# Substitutions in a nanobody against reactive intermediate/imine deaminase

The target was a bacterial reactive intermediate/imine deaminase.

Target sequence: MTGDRCTHTLITGEHFPKPAGPYSPGVSFERLVFVSGQGAVDPAAGKISSADTEMQTEQVLKNVQAILEASGSGLDYVLRCGVYLTDISEFRKMNAGYERMFGRHRPARTTVQVAALPGPEMKVEIDVIAYVP

Starting nanobody, numbered sequentially along the chain: QVQLQESGGGLVQPGGSLRLSCAASGFNFQYRAMNWVRQAPGEGREWVSSINFLGTTTYYADSVKGRFTIARDNVKNTLYLLMDSLKSDDTAVYYCARGPPLNRDNLDGYPSWGQGTQVTVSS

Here is the predicted structure of the unmutated complex.
Amino acid sequence: MTGDRCTHTLITGEHFPKPAGPYSPGVSFERLVFVSGQGAVDPAAGKISSADTEMQTEQVLKNVQAILEASGSGLDYVLRCGVYLTDISEFRKMNAGYERMFGRHRPARTTVQVAALPGPEMKVEIDVIAYVP
Amino acid sequence: QVQLQESGGGLVQPGGSLRLSCAASGFNFQYRAMNWVRQAPGEGREWVSSINFLGTTTYYADSVKGRFTIARDNVKNTLYLLMDSLKSDDTAVYYCARGPPLNRDNLDGYPSWGQGTQVTVSS
Repeated sequence: MTGDRCTHTLITGEHFPKPAGPYSPGVSFERLVFVSGQGAVDPAAGKISSADTEMQTEQVLKNVQAILEASGSGLDYVLRCGVYLTDISEFRKMNAGYERMFGRHRPARTTVQVAALPGPEMKVEIDVIAYVP
Repeated sequence: QVQLQESGGGLVQPGGSLRLSCAASGFNFQYRAMNWVRQAPGEGREWVSSINFLGTTTYYADSVKGRFTIARDNVKNTLYLLMDSLKSDDTAVYYCARGPPLNRDNLDGYPSWGQGTQVTVSS
């Protein structure tokens, strides 16, 4: 048995994409949960399946929900989102998928255009901070 | 307006079976984890079972494991609890609730609850 004395927990599970680099899908500390930026990778297919920003936003937030559930949280408990677009003119499409997933919940949010995202097919990436109720 | 409406409760003999249903509306049911929670007379709420939003992972209290099956239909926005081999200790009001599947020791954090359906196991 390893003697790990860290006060935070790395989030693992089967229903969200594996990290593409040296980071965790999420990390929890006490009641806070930090979810790494998610792209629209379908975890079953291992790839992005749609070129549509609204559909990508939906898949991103499905991946976020799956990571949050693994830590005792969910989209209803998100406090803050960072939303990163490759094309800010698609803001309304992103909002449509975003609202479908959050429903009436309204986290604090930053939305910006970035010069690039790590995958050439990525149109949106979202990270979140949430809490465990 | 969020609504959760349970049905399927009733009086059953020990060893019998019941299927509970919970019709959900007013929120995006297919993207939220769901739970069954029960409350026996004079007792606190007891978490029974949970299912993730995809329907792929299920969780059960030790007291019901092997006898109860949770399921969901994301097309019909309905949560189910199939209860087999019922015992007198299963007598309770059964609630469906929206909330995280792994946060079963803090039921006050669940944002939405049904009104409950009575299950009575008596000979």

All structures and binding effects described here were computed, and none was measured.

## Step 1: T56S

T56S, in CDR2, was predicted to be neutral, so the starting design remained the template. The threonine had both hydrogen-bonded to target H15 and packed against it, whereas serine kept only the hydrogen bond. The methyl group apparently contributed little.

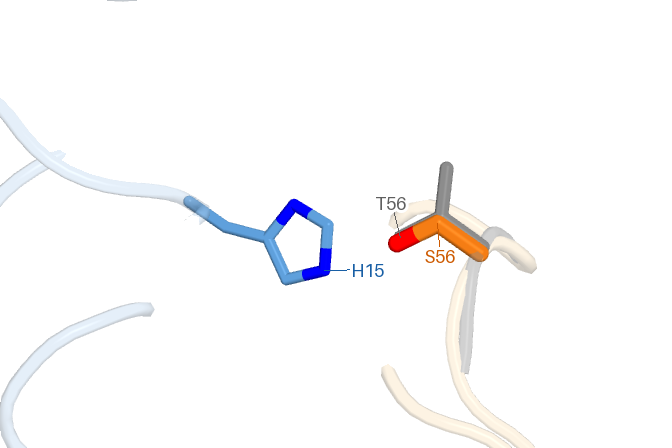
T56S beside target H15, with the old side chain in gray, the new one in orange and the target in blue. In every panel, a dashed line is a polar contact in that particular model; the text goes by what most predictions agree on, which may be fewer bonds.

## Step 2: N52H

With N52H in CDR2, predicted affinity decreased sharply, and the substitution was dropped. The asparagine had only grazed target H15 and E69, and the variant could not be placed reliably. The larger ring may have been hard to accommodate in this template, though the contacts did not establish a cause.

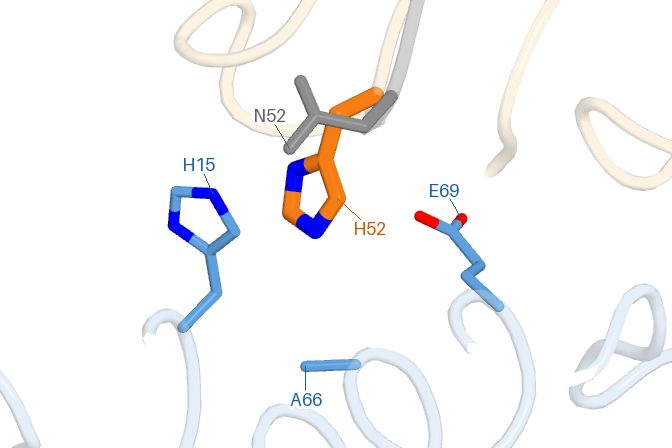
N52H with target H15, A66 and E69.

## Step 3: P111V

The CDR3 substitution P111V was predicted to be beneficial and entered the template. Proline had scarcely reached target D76 and Y77, while valine packed against Y77. A branched hydrophobic group suits an aromatic neighbor, and this gain probably outweighed the lost contact between binder L102 and target A70.

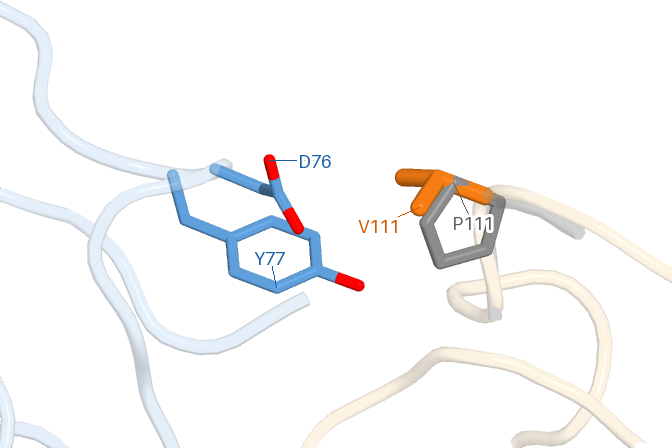
P111V next to target D76 and Y77.

## Step 4: L54H and G109F

Pairing L54H in CDR2 with G109F in CDR3 was predicted to be strongly deleterious, and neither was kept. Histidine gave up the leucine's packing against target H15. Phenylalanine preserved the backbone hydrogen bond to target Y77 and added contact with target P133. Binder N106 also packed against P133, and the backbone of binder A33 bonded to target E69. These gains left the outcome poorly explained; losing glycine's flexibility was one possible cost.

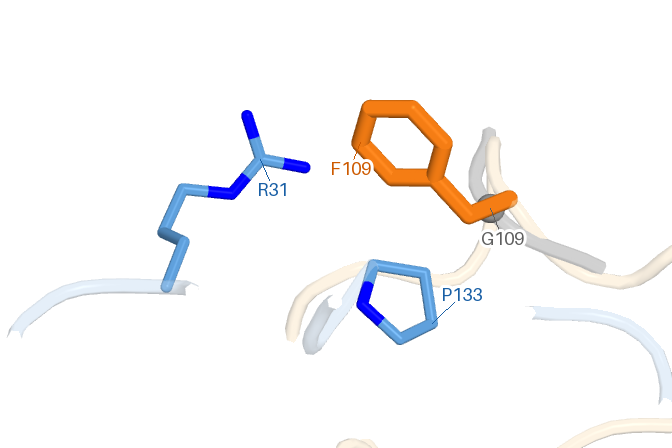
G109F with target R31 and P133.

## Step 5: Y31L and N103S

Predicted affinity decreased with Y31L in CDR1 and N103S in CDR3, leaving the template unchanged. Leucine still lay against target K62 and M101, but its backbone no longer bonded to target Q65. The shorter serine lost the asparagine's packing and hydrogen bond at target P133. Either loss could have been responsible.

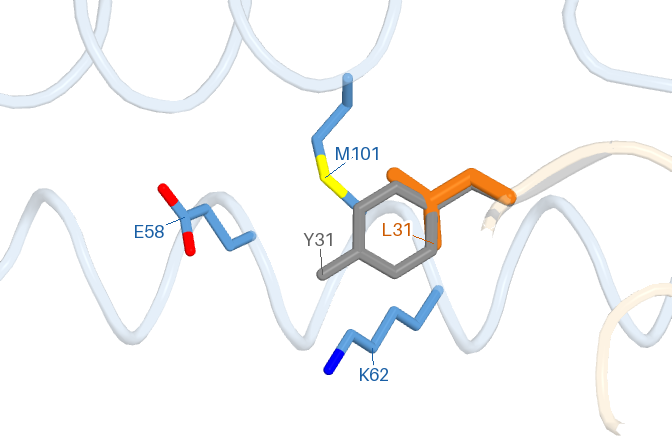
Y31L among target E58, K62 and M101.

## Step 6: R32F

R32F, in CDR1, caused a large decrease in predicted affinity and was discarded. Arginine had packed against target L75 and D76, formed a salt bridge with D76, and hydrogen-bonded to the target backbone at M101 and F102. Phenylalanine offers neither charge nor side-chain donors, which probably explains why no dependable binding mode emerged.

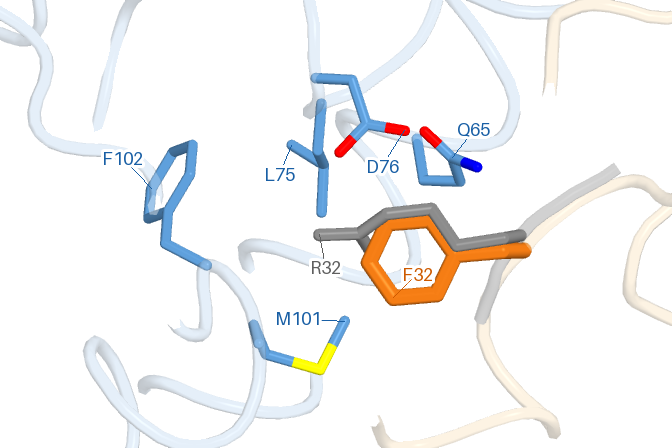
R32F with target Q65, L75, D76, M101 and F102.

## Step 7: L54D and T56S

Together, L54D and T56S in CDR2 increased predicted affinity, and both were carried forward. Aspartate lost the leucine's packing against target H15 and found no stable partner. Serine this time kept the packing against H15 but lost the hydrogen bond. The earlier neutral result for T56S pointed tentatively to L54D, although the template had since changed. The contacts themselves did not account for the gain.

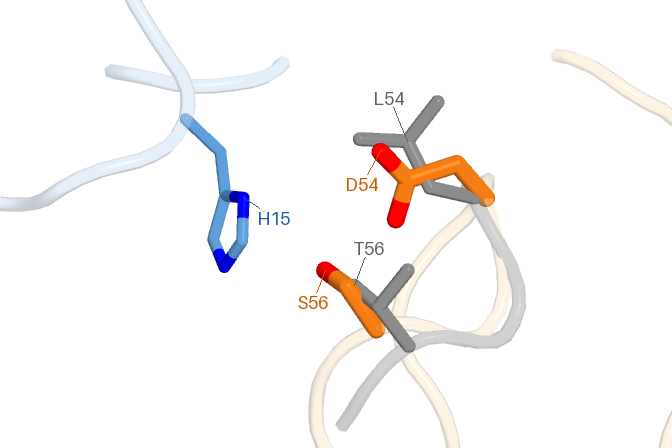
L54D and T56S near target H15.

## Step 8: F53Y and V111P

F53Y in CDR2, combined with the CDR3 reversion V111P, was predicted to be highly deleterious, so the template stood. Phenylalanine had rested on target helix residues Q65, A66 and E69, with its backbone bonded to E69; tyrosine only brushed that helix. Proline gave up the packing against target Y77, and binder S56 lost its contact with target H15. The reversion probably cost something, given step 3, and the added hydroxyl may also have fitted poorly.

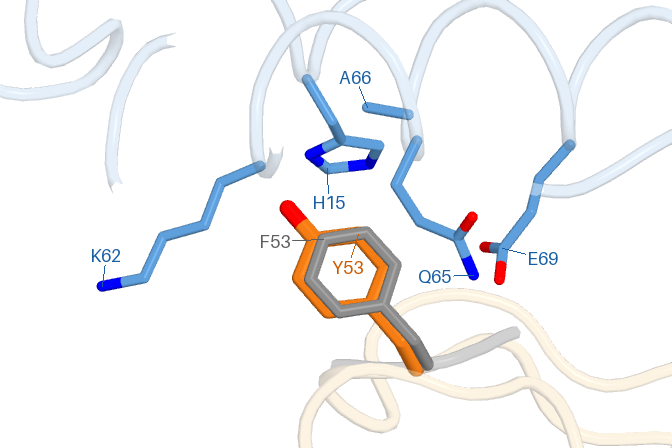
F53Y with target H15, K62, Q65, A66 and E69.

## Step 9: A33Y and G99I

A33Y in CDR1 and G99I in CDR3 greatly decreased predicted affinity and were not retained. Alanine had sat at the fringe of target Q65 and E69, and glycine at the fringe of target Y77. The variant had no well-defined placement, suggesting that at least one of these positions lacked room for a bulky side chain.

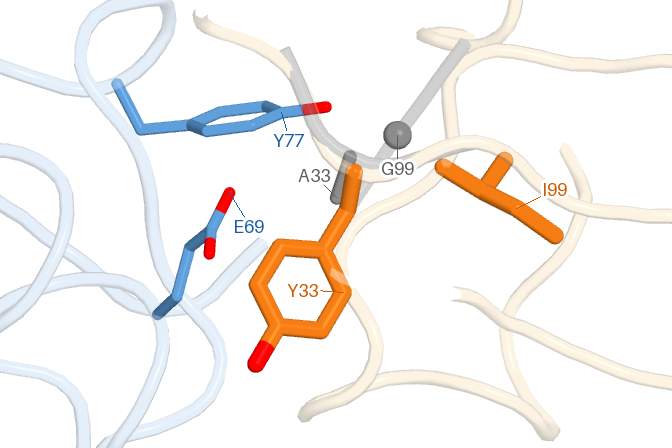
A33Y and G99I laid onto the template's pose, with target E69 and Y77.

## Step 10: T57M and L102D

The combination of T57M in CDR2 and L102D in CDR3 was predicted to be deleterious and was set aside. Methionine packed against target H15, which threonine had hardly reached, but binder S56 lost its own packing there. Aspartate gave up the leucine's contact with target G72, and binder Y31 lost a hydrogen bond to target E58. The new packing apparently did not repay these losses.

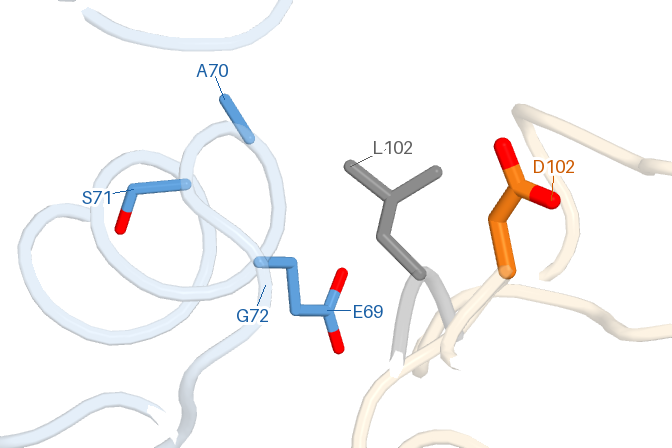
L102D with target E69, A70, S71 and G72.

## Step 11: L102N and V111K

L102N and V111K, both in CDR3, left predicted affinity about the same, and the template was kept. Asparagine did not maintain the contact with target G72. Lysine retained the packing against target Y77 and extended it to D76, without a salt bridge. Its aliphatic stem may have stood in for valine, although opposing effects of the two substitutions could also have canceled.

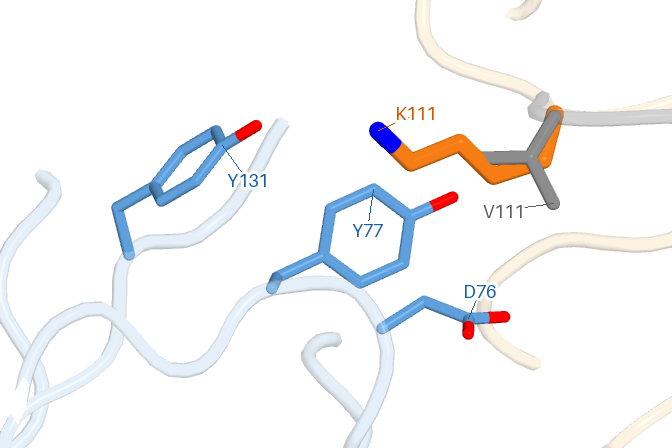
V111K with target D76, Y77 and Y131.

## Step 12: R32K

Predicted affinity decreased steeply with R32K in CDR1, so arginine stayed. Lysine preserved the salt bridge and packing with target D76, but lost target L75 and the hydrogen bonds to the backbone of M101 and F102. Taken with R32F, this suggested that charge alone was insufficient, and that the site favored the flat guanidinium group, which can donate hydrogen bonds in several directions.

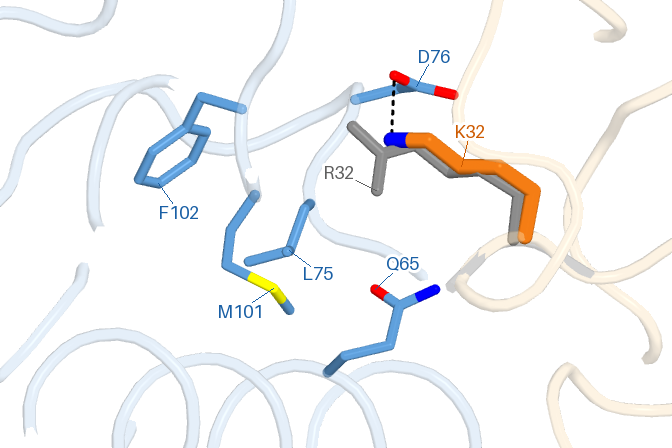
R32K among target Q65, L75, D76, M101 and F102.

## Step 13: F53N

F53N, in CDR2, was predicted to be severely deleterious and was not adopted. It removed the ring that had covered target Q65, A66 and E69, and the modelled complex became uncertain. A small polar amide presumably could not replace that broad nonpolar surface.

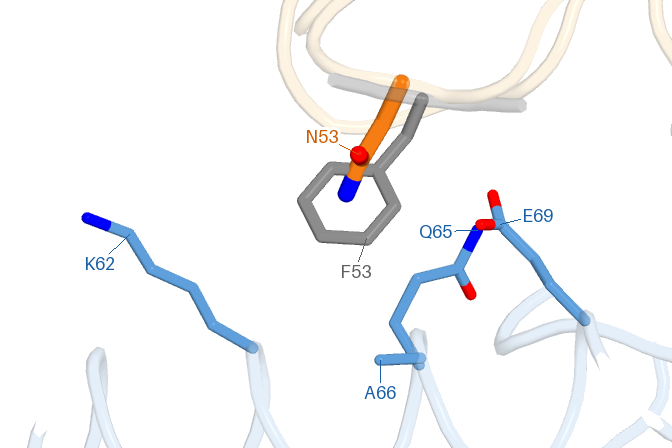
F53N beside target K62, Q65, A66 and E69.

## Step 14: Y31F and F53N

Combining Y31F in CDR1 with F53N in CDR2 gave a large decrease in predicted affinity, and the template again stayed. Binder Y31 had packed against target K62 and M101 and hydrogen-bonded to E58, a bond requiring the hydroxyl that phenylalanine lacks. No trustworthy pose resulted, but F53N alone had done the same, so the effect of Y31F remained unknown.

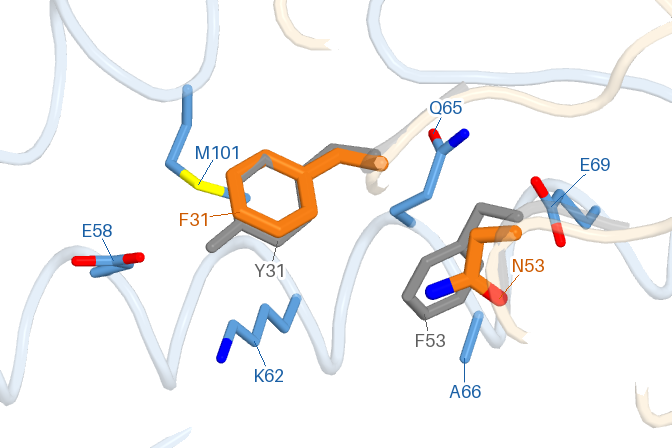
Y31F and F53N laid onto the template's pose, with target E58, K62, Q65, A66, E69 and M101.

## Step 15: N52H and N103A

N52H in CDR2 with N103A in CDR3 was predicted to be beneficial, and the pair joined the template. Histidine packed against target E69 and hydrogen-bonded to it, where asparagine had made only glancing contact. Alanine lost the packing and hydrogen bond at target P133, and binder D54 came close to the like-charged E69.

The histidine contacts plausibly outweighed these costs, yet N52H had been strongly deleterious in the step 2 prediction. The neighboring L54D and T56S may have helped it fit, but contributions from N103A or P111V could not be excluded.

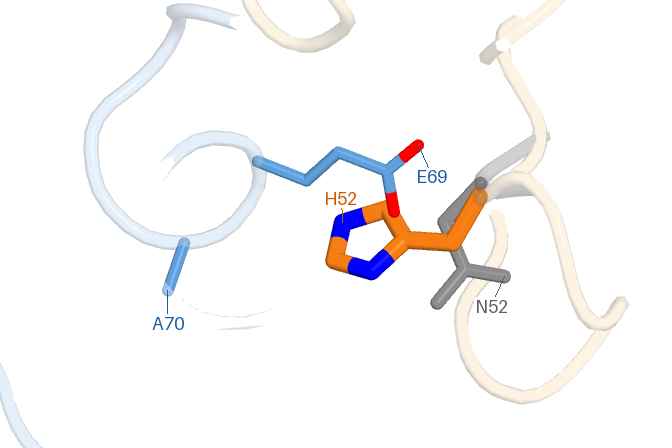
N52H with target E69 and A70.

## The final design

The best design carried N52H, L54D, T56S, N103A and P111V. Its predicted affinity was far above that of the starting nanobody, and its interface was modelled with confidence.

Final sequence: QVQLQESGGGLVQPGGSLRLSCAASGFNFQYRAMNWVRQAPGEGREWVSSIHFDGSTTYYADSVKGRFTIARDNVKNTLYLLMDSLKSDDTAVYYCARGPPLARDNLDGYVSWGQGTQVTVSS

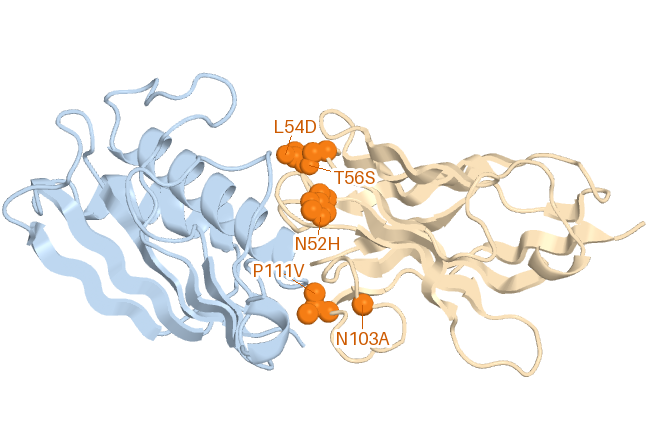
The whole final complex, with the target in pale blue, the binder in pale orange and side chains that differ from the start as orange spheres.

## What this target wants from a binder

The predictions most clearly favored arginine at binder position 32, linking target D76 to the backbone of M101 and F102, and phenylalanine at 53, lying along the target helix from K62 to E69. They also favored a side chain at 111 that packs against target Y77, such as valine. Histidine at 52 engaged target E69, but was favored only alongside the other final substitutions.

Around this core, binder Y31 packed against target K62 and M101, binder R98 paired with target D76, and binder P100 lay against target G72, S73, Y77 and P133. Binder positions 54, 56 and 103 could give up contacts in designs that still improved.

The predictions argued against lysine or phenylalanine at 32 and asparagine at 53. Bulk at 33 and 99, L54H with G109F, and F53Y with V111P were also strongly disfavored, though only as pairs.